An arginine projects from a helix of the target, an HxlR family transcriptional regulator from Alphaproteobacteria, amid a largely nonpolar surface. An 85-residue, three-helix minibinder lies across it. The structures, and every verdict on whether binding rises, falls or holds, come from computation rather than measurement.

Target: MVLDRIGDKWAVLILILLQTEPRRFNQLRRGIEGISQKMLAQTLRSLERDGLVSRRAFATVPVTVEYAITPLGRTLAETVDALRIWAETHISAVVEAQRDYDRRQEGEAAQAA

Starting binder: SEEEYEKIKKELKELKAEFEKAAKEKGIENSIAGKFVLFLFDIDLDALAFYYKEYAGTDPDKVKEIFSKYREYAERYKNVIKKLQ

In silico complex, binder last:
């Protein structure tokens, strides 16, 4: 499910890295600190199944297999960038909204007691 | 250079710790926004490490571009922390 991918650190990181250029499995595995081979394979499979990443074979000797971001995947990476900007721009408004809510709940709890 | 990379990496780690402290003091560390900013710190650190490992020693102009980008992110994180204070 696409929403599960947005909350997945490995999925988001892989989309960002593939946004710049296609990459091979071992390039991602060796370059992403802390990811296991199993987790990388599962994440890439999930991204491919969702249509966010494609797997491409090139006629080299031996055959080169690369993962690439799709047009759909690029739209999702751009949406993540928009969320970064939103959070950076509006975090103080979120803090204020939470404090306003908490003050109302405290007033309501005190009134009910 | 590796020296520059280590400086940027250290700065981002210190900014993450500073953000965690400020977010906890303001009570928003577990909010959607607070969690997302912490998530972005981790993404940025991992991506910086990947790009440096990929281009160091082979493409110095790309390394300069990467460092410029992550210095910009560091400045944006400083502004976010200011908004919490």
């Amino acid at each position: 499910m696409v929403l599960d991918r947005i909350g997945d650190k490995w999925a988001v990181l892989i989309l960002i890295l593939l946004q710049t250029e296609p990459r091979r499995f071992n390039q991602l595995r060796r370059g992403i600190e802390g990811i296991s081979q199993k987790m990388l394979a599962q994440t890439l499979r999930s991204l491919e199944r969702d249509g966010l990443v494609s797997r491409r074979a090139f006629a080299t000797v031996p055959v080169t297999v690369e993962y690439a971001i799709t047009p759909l995947g690029r739209t999702l990476a751009e949406t993540v960038d928009a969320l970064r900007i939103w959070a950076e721009t509006h975090i103080s408004a979120v803090v204020e909204a939470q404090r306003d809510y908490d003050r109302r709940q405290e007033g309501e709890a005190a009134q009910a007691a | 250079s590796e020296e520059e990379y280590e400086k940027i990496k250290k700065e981002l780690k210190e900014l993450k710790a500073e953000f965690e402290k400020a977010a906890k003091e303001k009570g928003i560390e577990n909010s959607i926004a607070g969690k997302f900013v912490l998530f972005l710190f981790d993404i940025d650190l991992d991506a910086l490490a990947f790009y440096y490992k990929e281009y160091a020693g082979t493409d110095p102009d790309k390394v300069k571009e990467i460092f410029s980008k992550y210095r910009e992110y560091a400045e944006r994180y400083k502004n976010v922390i200011k908004k919490l204070q």

That arginine is the target's Arg84. Each design makes replacements in the parent, the best binder so far.

## Design 1

Q: Which is predicted to bind more strongly, E25R/Y51F or the starting binder?

A: The variant appears stronger and becomes the parent. On helix 2, Phe51 sheds a hydroxyl but keeps the tyrosine's packing against target Leu17 and Thr20. Position 25, on helix 1, has no steady contact either way. These contacts leave the gain unexplained.

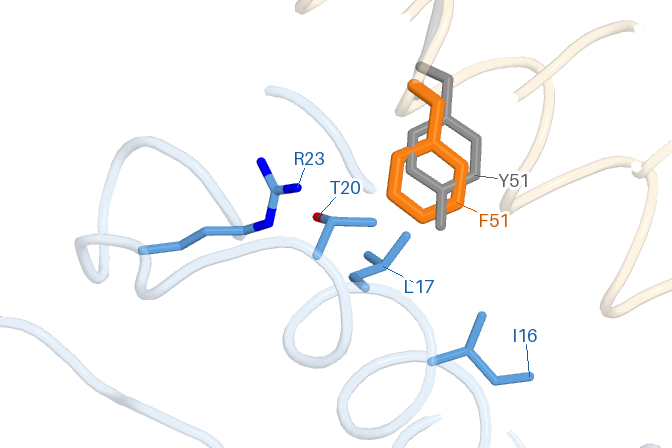
Y51F near target Leu17 and Thr20, with the old side chain gray, the new one orange and target residues blue. The close-ups each come from a single predicted structure, whose polar contacts are dashed; only those that persist from model to model count as bonds in the text.

## Design 2

Q: Is D46L/E75Q positive, negative or null for predicted affinity?

A: Positive, most likely, and both replacements carry forward. Position 46, on helix 2, gives up a salt bridge to target Lys9 and packs against target Trp10 and Glu33 as well as Leu13. Nonpolar packing may be worth more here than charge. Position 75, on helix 3, stays off the interface.

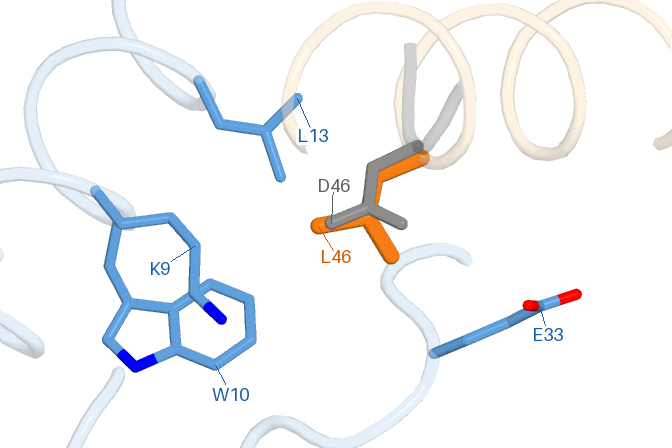
D46L among target Lys9, Trp10, Leu13 and Glu33.

## Design 3

Q: Is modelled binding enhanced by I28L/D44N?

A: No, greatly diminished. Leu28, in a loop, keeps target Ile91 and Val95 and adds Val94. On helix 2, neutral Asn44 loses the aspartate's salt bridge to target Arg84, the likelier cause.

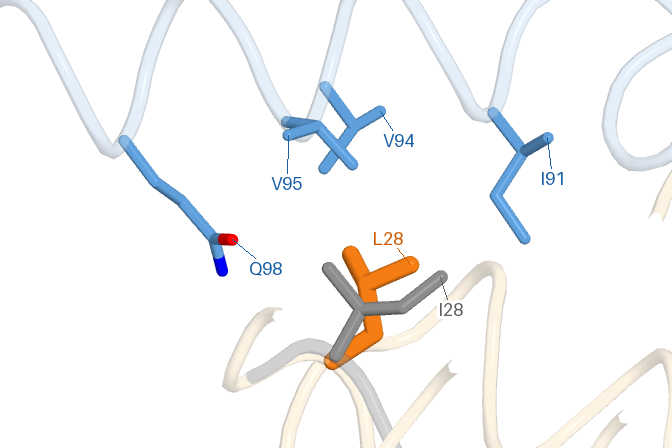
I28L beside target Ile91, Val94 and Val95.

## Design 4

Q: What binding outcome is expected for E20K/K62M?

A: Likely comparable to the parent, which stays. Neither position, on helices 1 and 3 respectively, steadily touches the target before or after.

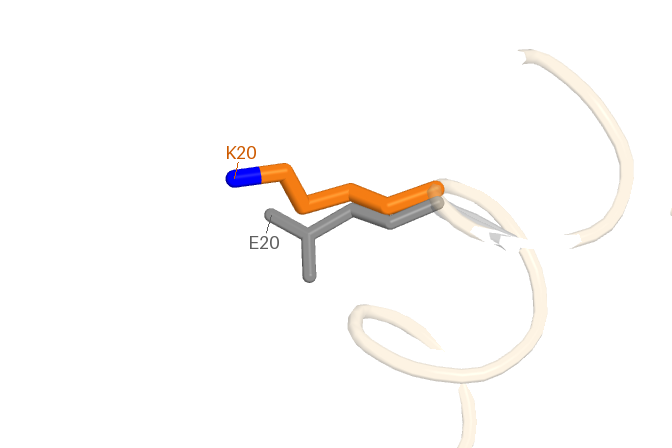
E20K, with no target residue close enough to draw.

## Design 5

Q: In the model, does F36I/L40M/A49K tighten or loosen the complex?

A: It tightens the complex, giving a new parent. Along helix 2, position 36 shifts from target Leu83 to Trp86 and Ala87, Met40 keeps the packing on target Arg84, and Lys49 turns a glancing contact with target Glu33 into a salt bridge. Binder Phe19 and Ala33 also gain target Ile91. Both fit and charge pairing may contribute.

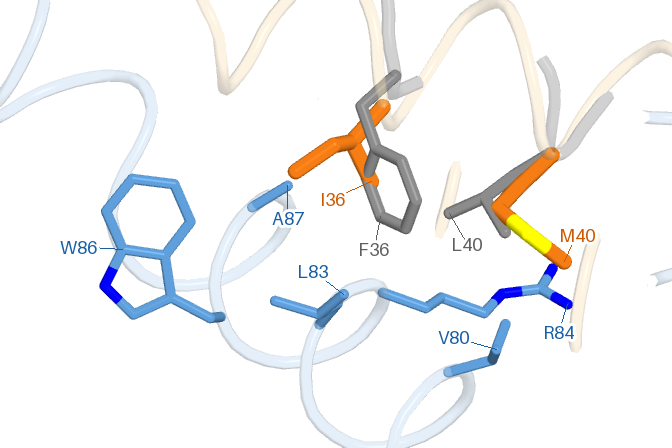
F36I/L40M near target Leu83, Arg84, Trp86 and Ala87.

## Design 6

Q: Does L46M/F51I or the parent have the stronger predicted binding?

A: The parent, which stays. Both positions lose packing: Met46 keeps target Leu13 but drops Glu33, and Ile51 keeps target Leu17 but drops Thr20. Binder Asp44 also loses its salt bridge to target Arg84.

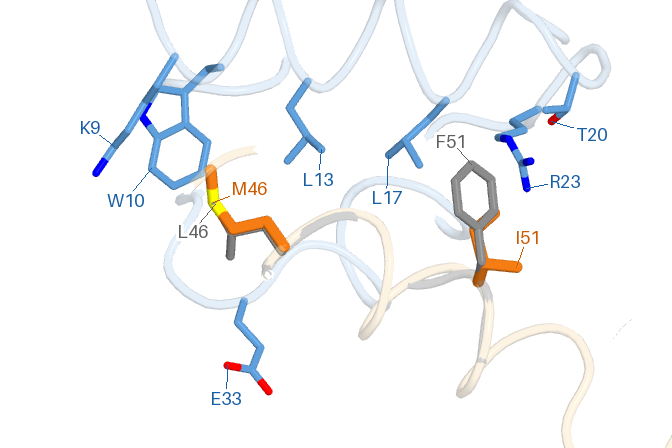
L46M/F51I near target Leu13, Leu17, Thr20 and Glu33.

## Design 7

Q: How does I36V/F51I/K53R rate for computed affinity?

A: Null, most likely. The smaller Val36 trades target Trp86 for Leu83, Ile51 again drops target Thr20, and position 53 on helix 2 still only grazes target Arg30. Since F51I is tolerated here, L46M probably caused the previous setback.

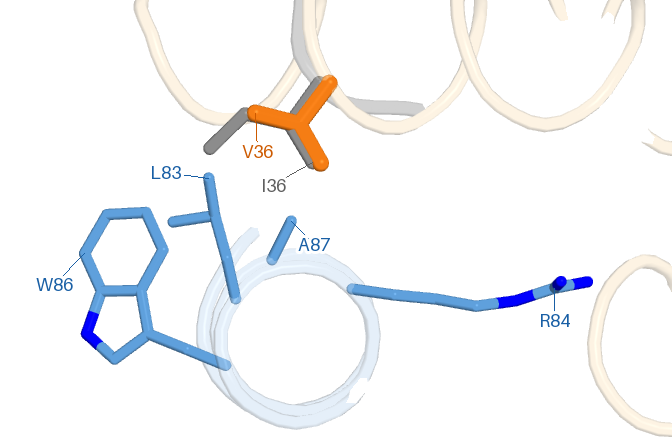
I36V beside target Leu83, Trp86 and Ala87.

## Design 8

Q: Does F19L/L46N enhance predicted binding?

A: No, it diminishes it. On helix 1, Leu19 no longer reaches target Ile91 as the ring did. Polar Asn46 keeps target Leu13 but loses Glu33. Either loss could be responsible.

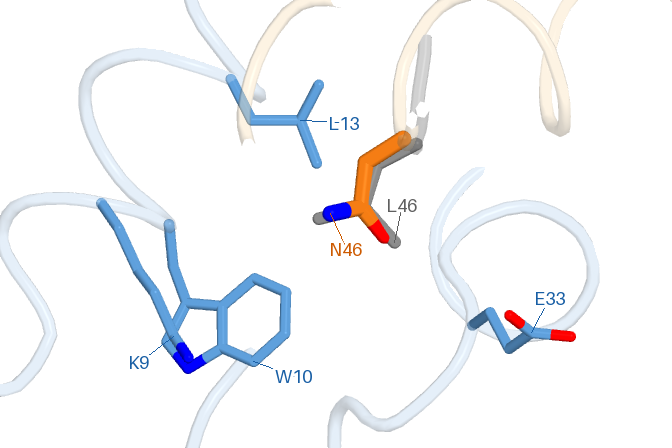
L46N near target Trp10, Leu13 and Glu33.

## Design 9

Q: What is expected of F19L/A33I/E54F relative to the parent?

A: Binding is likely impaired. Leu19 again loses target Ile91. On helix 2, Ile33 adds target His90 and Val94, but binder Ile36 loses target Trp86, perhaps through crowding. Further along, Phe54 merely packs on target Gln27, where glutamate hydrogen-bonded to it and paired with target Arg23.

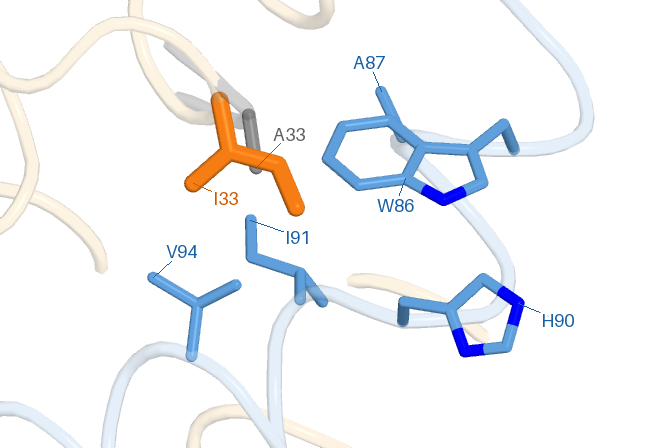
A33I among target Trp86, Ala87, His90, Ile91 and Val94.

## Design 10

Q: Does I36V/Y55W tighten or loosen the modelled complex?

A: Neither; it is essentially unchanged. Val36 repeats its trade of target Trp86 for Leu83. Trp55, on helix 2, loses the tyrosine's hydrogen bond to target Glu21, which therefore seems dispensable.

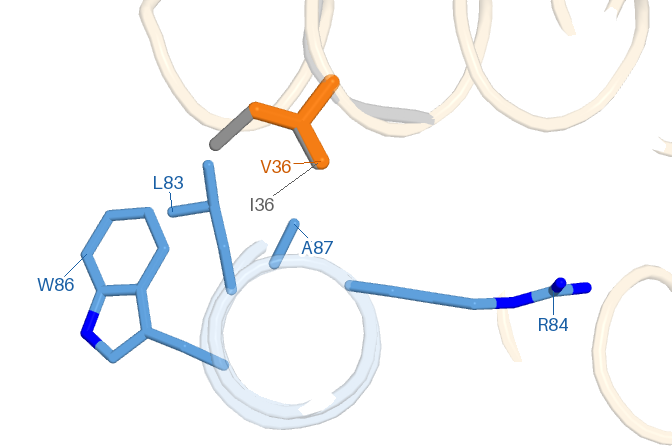
I36V near target Leu83, Arg84, Trp86 and Ala87.

## Design 11

Q: Which should bind more strongly in the model, V37Y/L46H or the parent?

A: The parent. On helix 2, the bulkier Tyr37 contacts target Glu88 instead of Ala87. His46 packs on target Trp10 and Leu13 and hydrogen-bonds to the backbone of target Glu33. The contacts offer no clear cause.

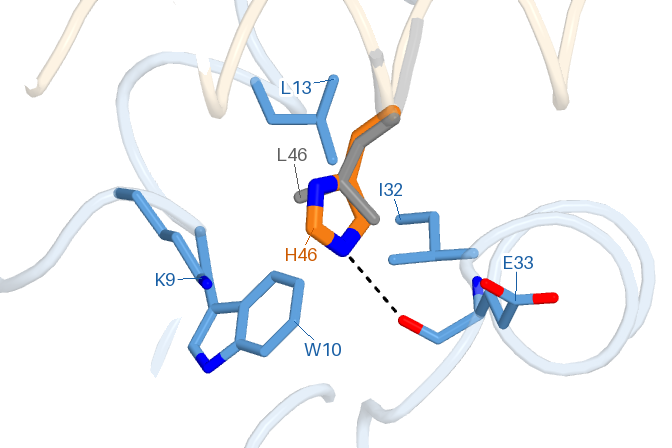
L46H beside target Trp10, Leu13 and Glu33.

## Design 12

Q: Is A33F/Y77E positive, negative or null for expected affinity?

A: Strongly negative, most likely. Phe33 adds target Val94, but binder Ile36 and Val37 lose target Trp86 and Ala87 respectively, as though the ring props the helices apart. On helix 3, Glu77 gives up a hydrogen bond to target Arg84 and approaches the like-charged target Glu88.

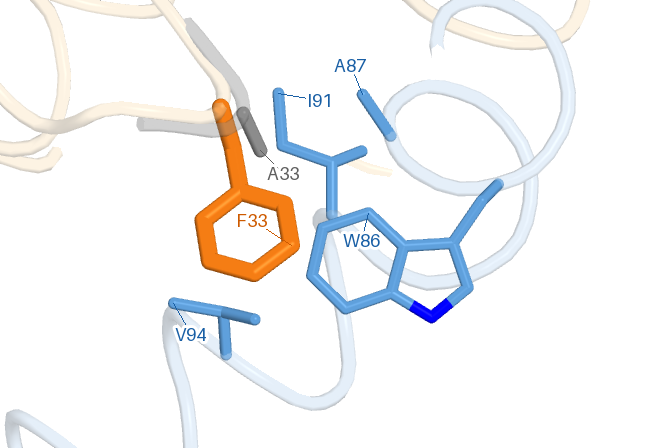
A33F against target Trp86, Ala87, Ile91 and Val94.

## Design 13

Q: Is computed binding enhanced by I28L/D44S/E54G?

A: No, sharply diminished. Leu28 retains target Ile91 and Val95, but Ser44 loses target Arg84, and Gly54 loses target Arg23 and Gln27. Missing salt bridges are the plausible cause, though I28L accompanies both replacements of Asp44 and cannot be cleared.

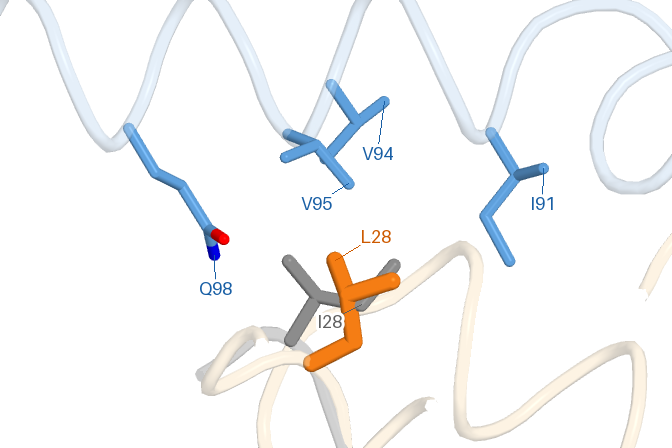
I28L near target Ile91, Val95 and Gln98.

## Design 14

Q: What binding outcome is expected for M40R/L84P?

A: Likely much impaired. Arg40 pairs with target Asp81 but brings positive charge against target Arg84. The binder's Pro84 loses the leucine's packing on target Ile91 and, lacking a backbone NH, may distort helix 3.

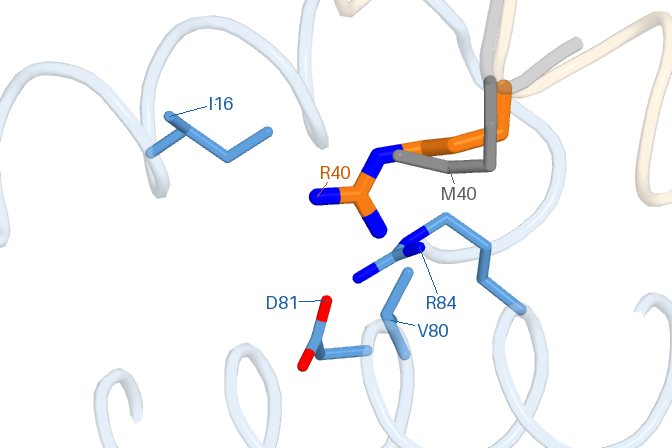
M40R beside target Asp81 and Arg84.

## Design 15

Q: In the model, does F39Y/Y73E tighten or loosen the complex?

A: It loosens it. Tyr39, on helix 2, keeps target Lys9 and Val12 and adds a hydrogen bond to the backbone of target Ile6. Glu73, on helix 3, loses the ring's packing on target Arg84, and binder Asp44 and Tyr77 lose their bonds to that arginine too. This disruption probably outweighs the new bond.

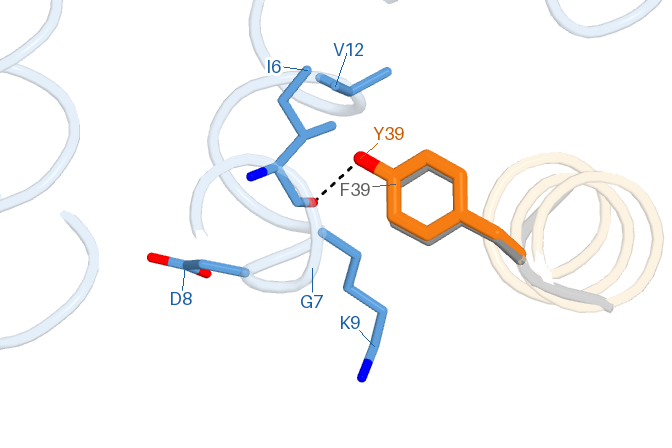
F39Y near target Ile6, Lys9 and Val12.

## Design 16

Q: Which is predicted to bind more strongly, K26R/K53A or the parent?

A: Neither; they look equivalent. Arg26, on helix 1, loses packing on target Val95 and sits near the like-charged target Arg99. Ala53 drops a faint contact with target Arg30. Both positions seem peripheral.

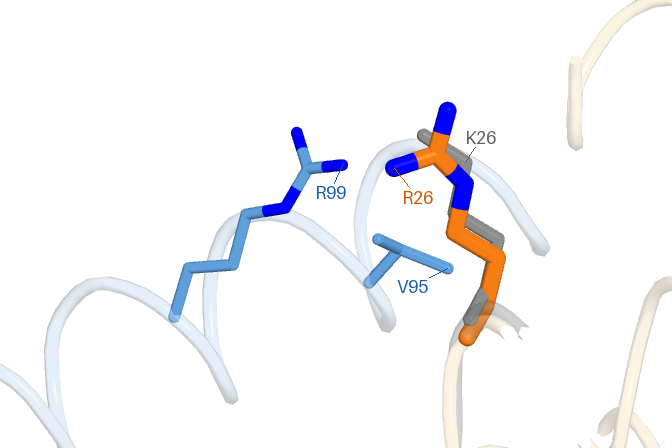
K26R near target Val95 and Arg99.

## Design 17

Q: How does M40I/I43F/L46Q rate for predicted affinity?

A: Strongly negative, most likely. Ile40 adds target Leu83, while Gln46 swaps packing on target Glu33 for a backbone hydrogen bond. In mid-helix 2, Phe43 leaves target Lys9 and reaches Ile16 and Val80. Binder Phe19 and Ala33 lose target Ile91, suggesting that added bulk shifts the binder.

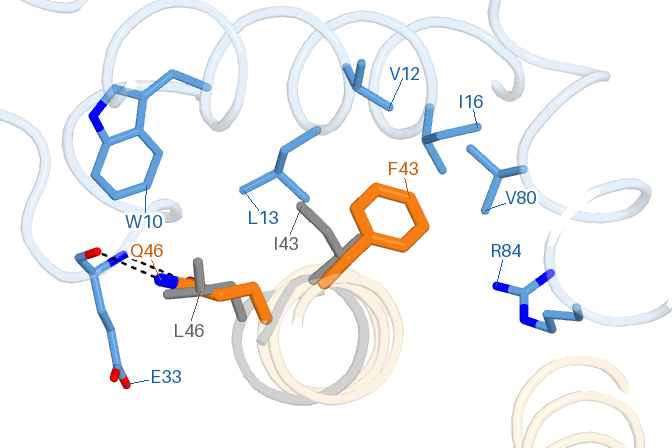
I43F/L46Q near target Val12, Leu13, Ile16 and Glu33.

## Design 18

Q: Does I36Y/F50S/F51T enhance modelled binding?

A: No, it greatly diminishes it. Phe50, on helix 2, nestles among target Leu17, Arg23, Gln27, Leu28, Gly31 and Ile32; serine keeps only Leu17 and a backbone hydrogen bond to Gly31. Thr51 scarcely reaches target Leu17, and Tyr36 moves from target Trp86 and Ala87 to Leu83, Arg84 and the Ile6 backbone. Emptying the Phe50 pocket probably costs most.

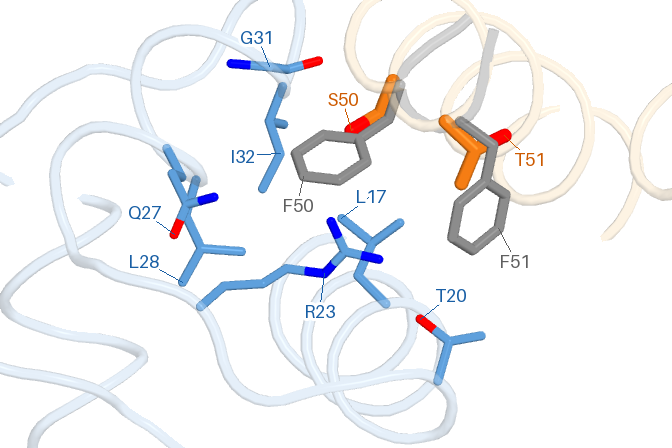
F50S/F51T among target Leu17, Thr20, Gln27, Leu28, Gly31 and Ile32.

## Design 19

Q: What binding outcome is expected for I36V/Y77E?

A: Likely comparable to the parent, which stays. Val36 again trades target Trp86 for Leu83. Glu77 remains near target Glu88 but this time replaces its hydrogen bond to target Arg84 with a salt bridge. That tolerance points to A33F as the main problem in design 12.

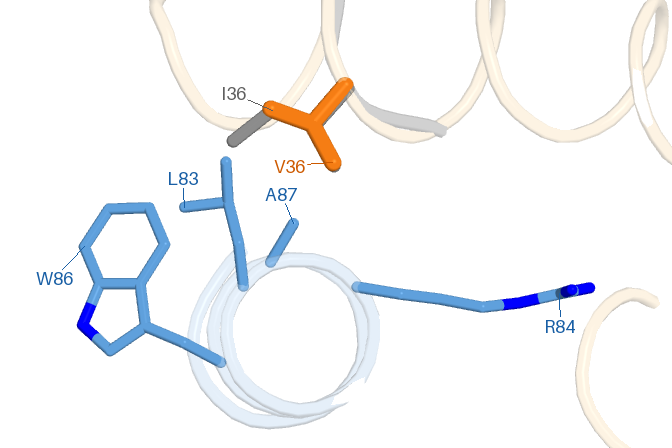
I36V beside target Leu83, Arg84, Trp86 and Ala87.

## What the target wants

Design 5 is the best overall, with a confidently modelled interface and far better predicted binding than the start. It carries E25R/F36I/L40M/D46L/A49K/Y51F/E75Q.

Final binder: SEEEYEKIKKELKELKAEFEKAAKRKGIENSIAGKIVLFMFDIDLLALKFFYKEYAGTDPDKVKEIFSKYREYAQRYKNVIKKLQ

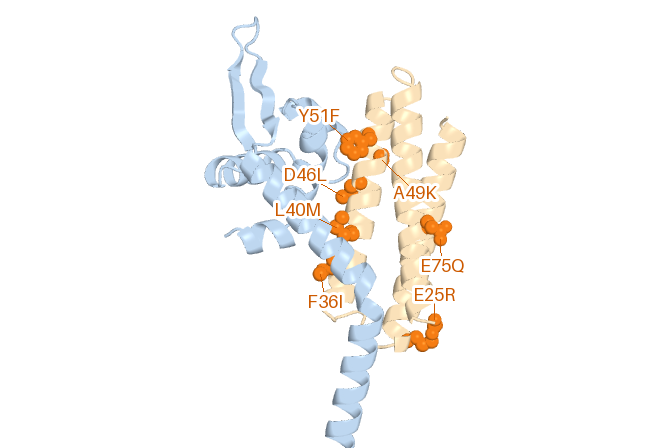
The final complex, with the target pale blue, the binder pale orange and changed side chains as orange spheres.

Because replacements came in groups, individual preferences are inferences. The predictions favor a largely nonpolar face on binder helix 2: Phe50 in the pocket by target Leu17 and Ile32, Leu46 on target Leu13, and Phe39 and Ile43 on target Val12. Beside target Ala87, they favor small Ala33 and a compact isoleucine or valine at binder position 36. Binder Phe19, Ile28 and Leu84 cover target Ile91.

Around target Arg84, they favor an acid at binder position 44, with Met40 and Tyr73 packed alongside. Binder Lys49 and Glu54 supply the charges that complement target Glu33 and Arg23, while binder positions 26, 53 and 55 appear forgiving.

The predictions disfavor neutralizing binder Asp44, shrinking Phe50, adding bulk at 33 or 43, making 46 polar, placing positive charge at 40 and putting proline in helix 3.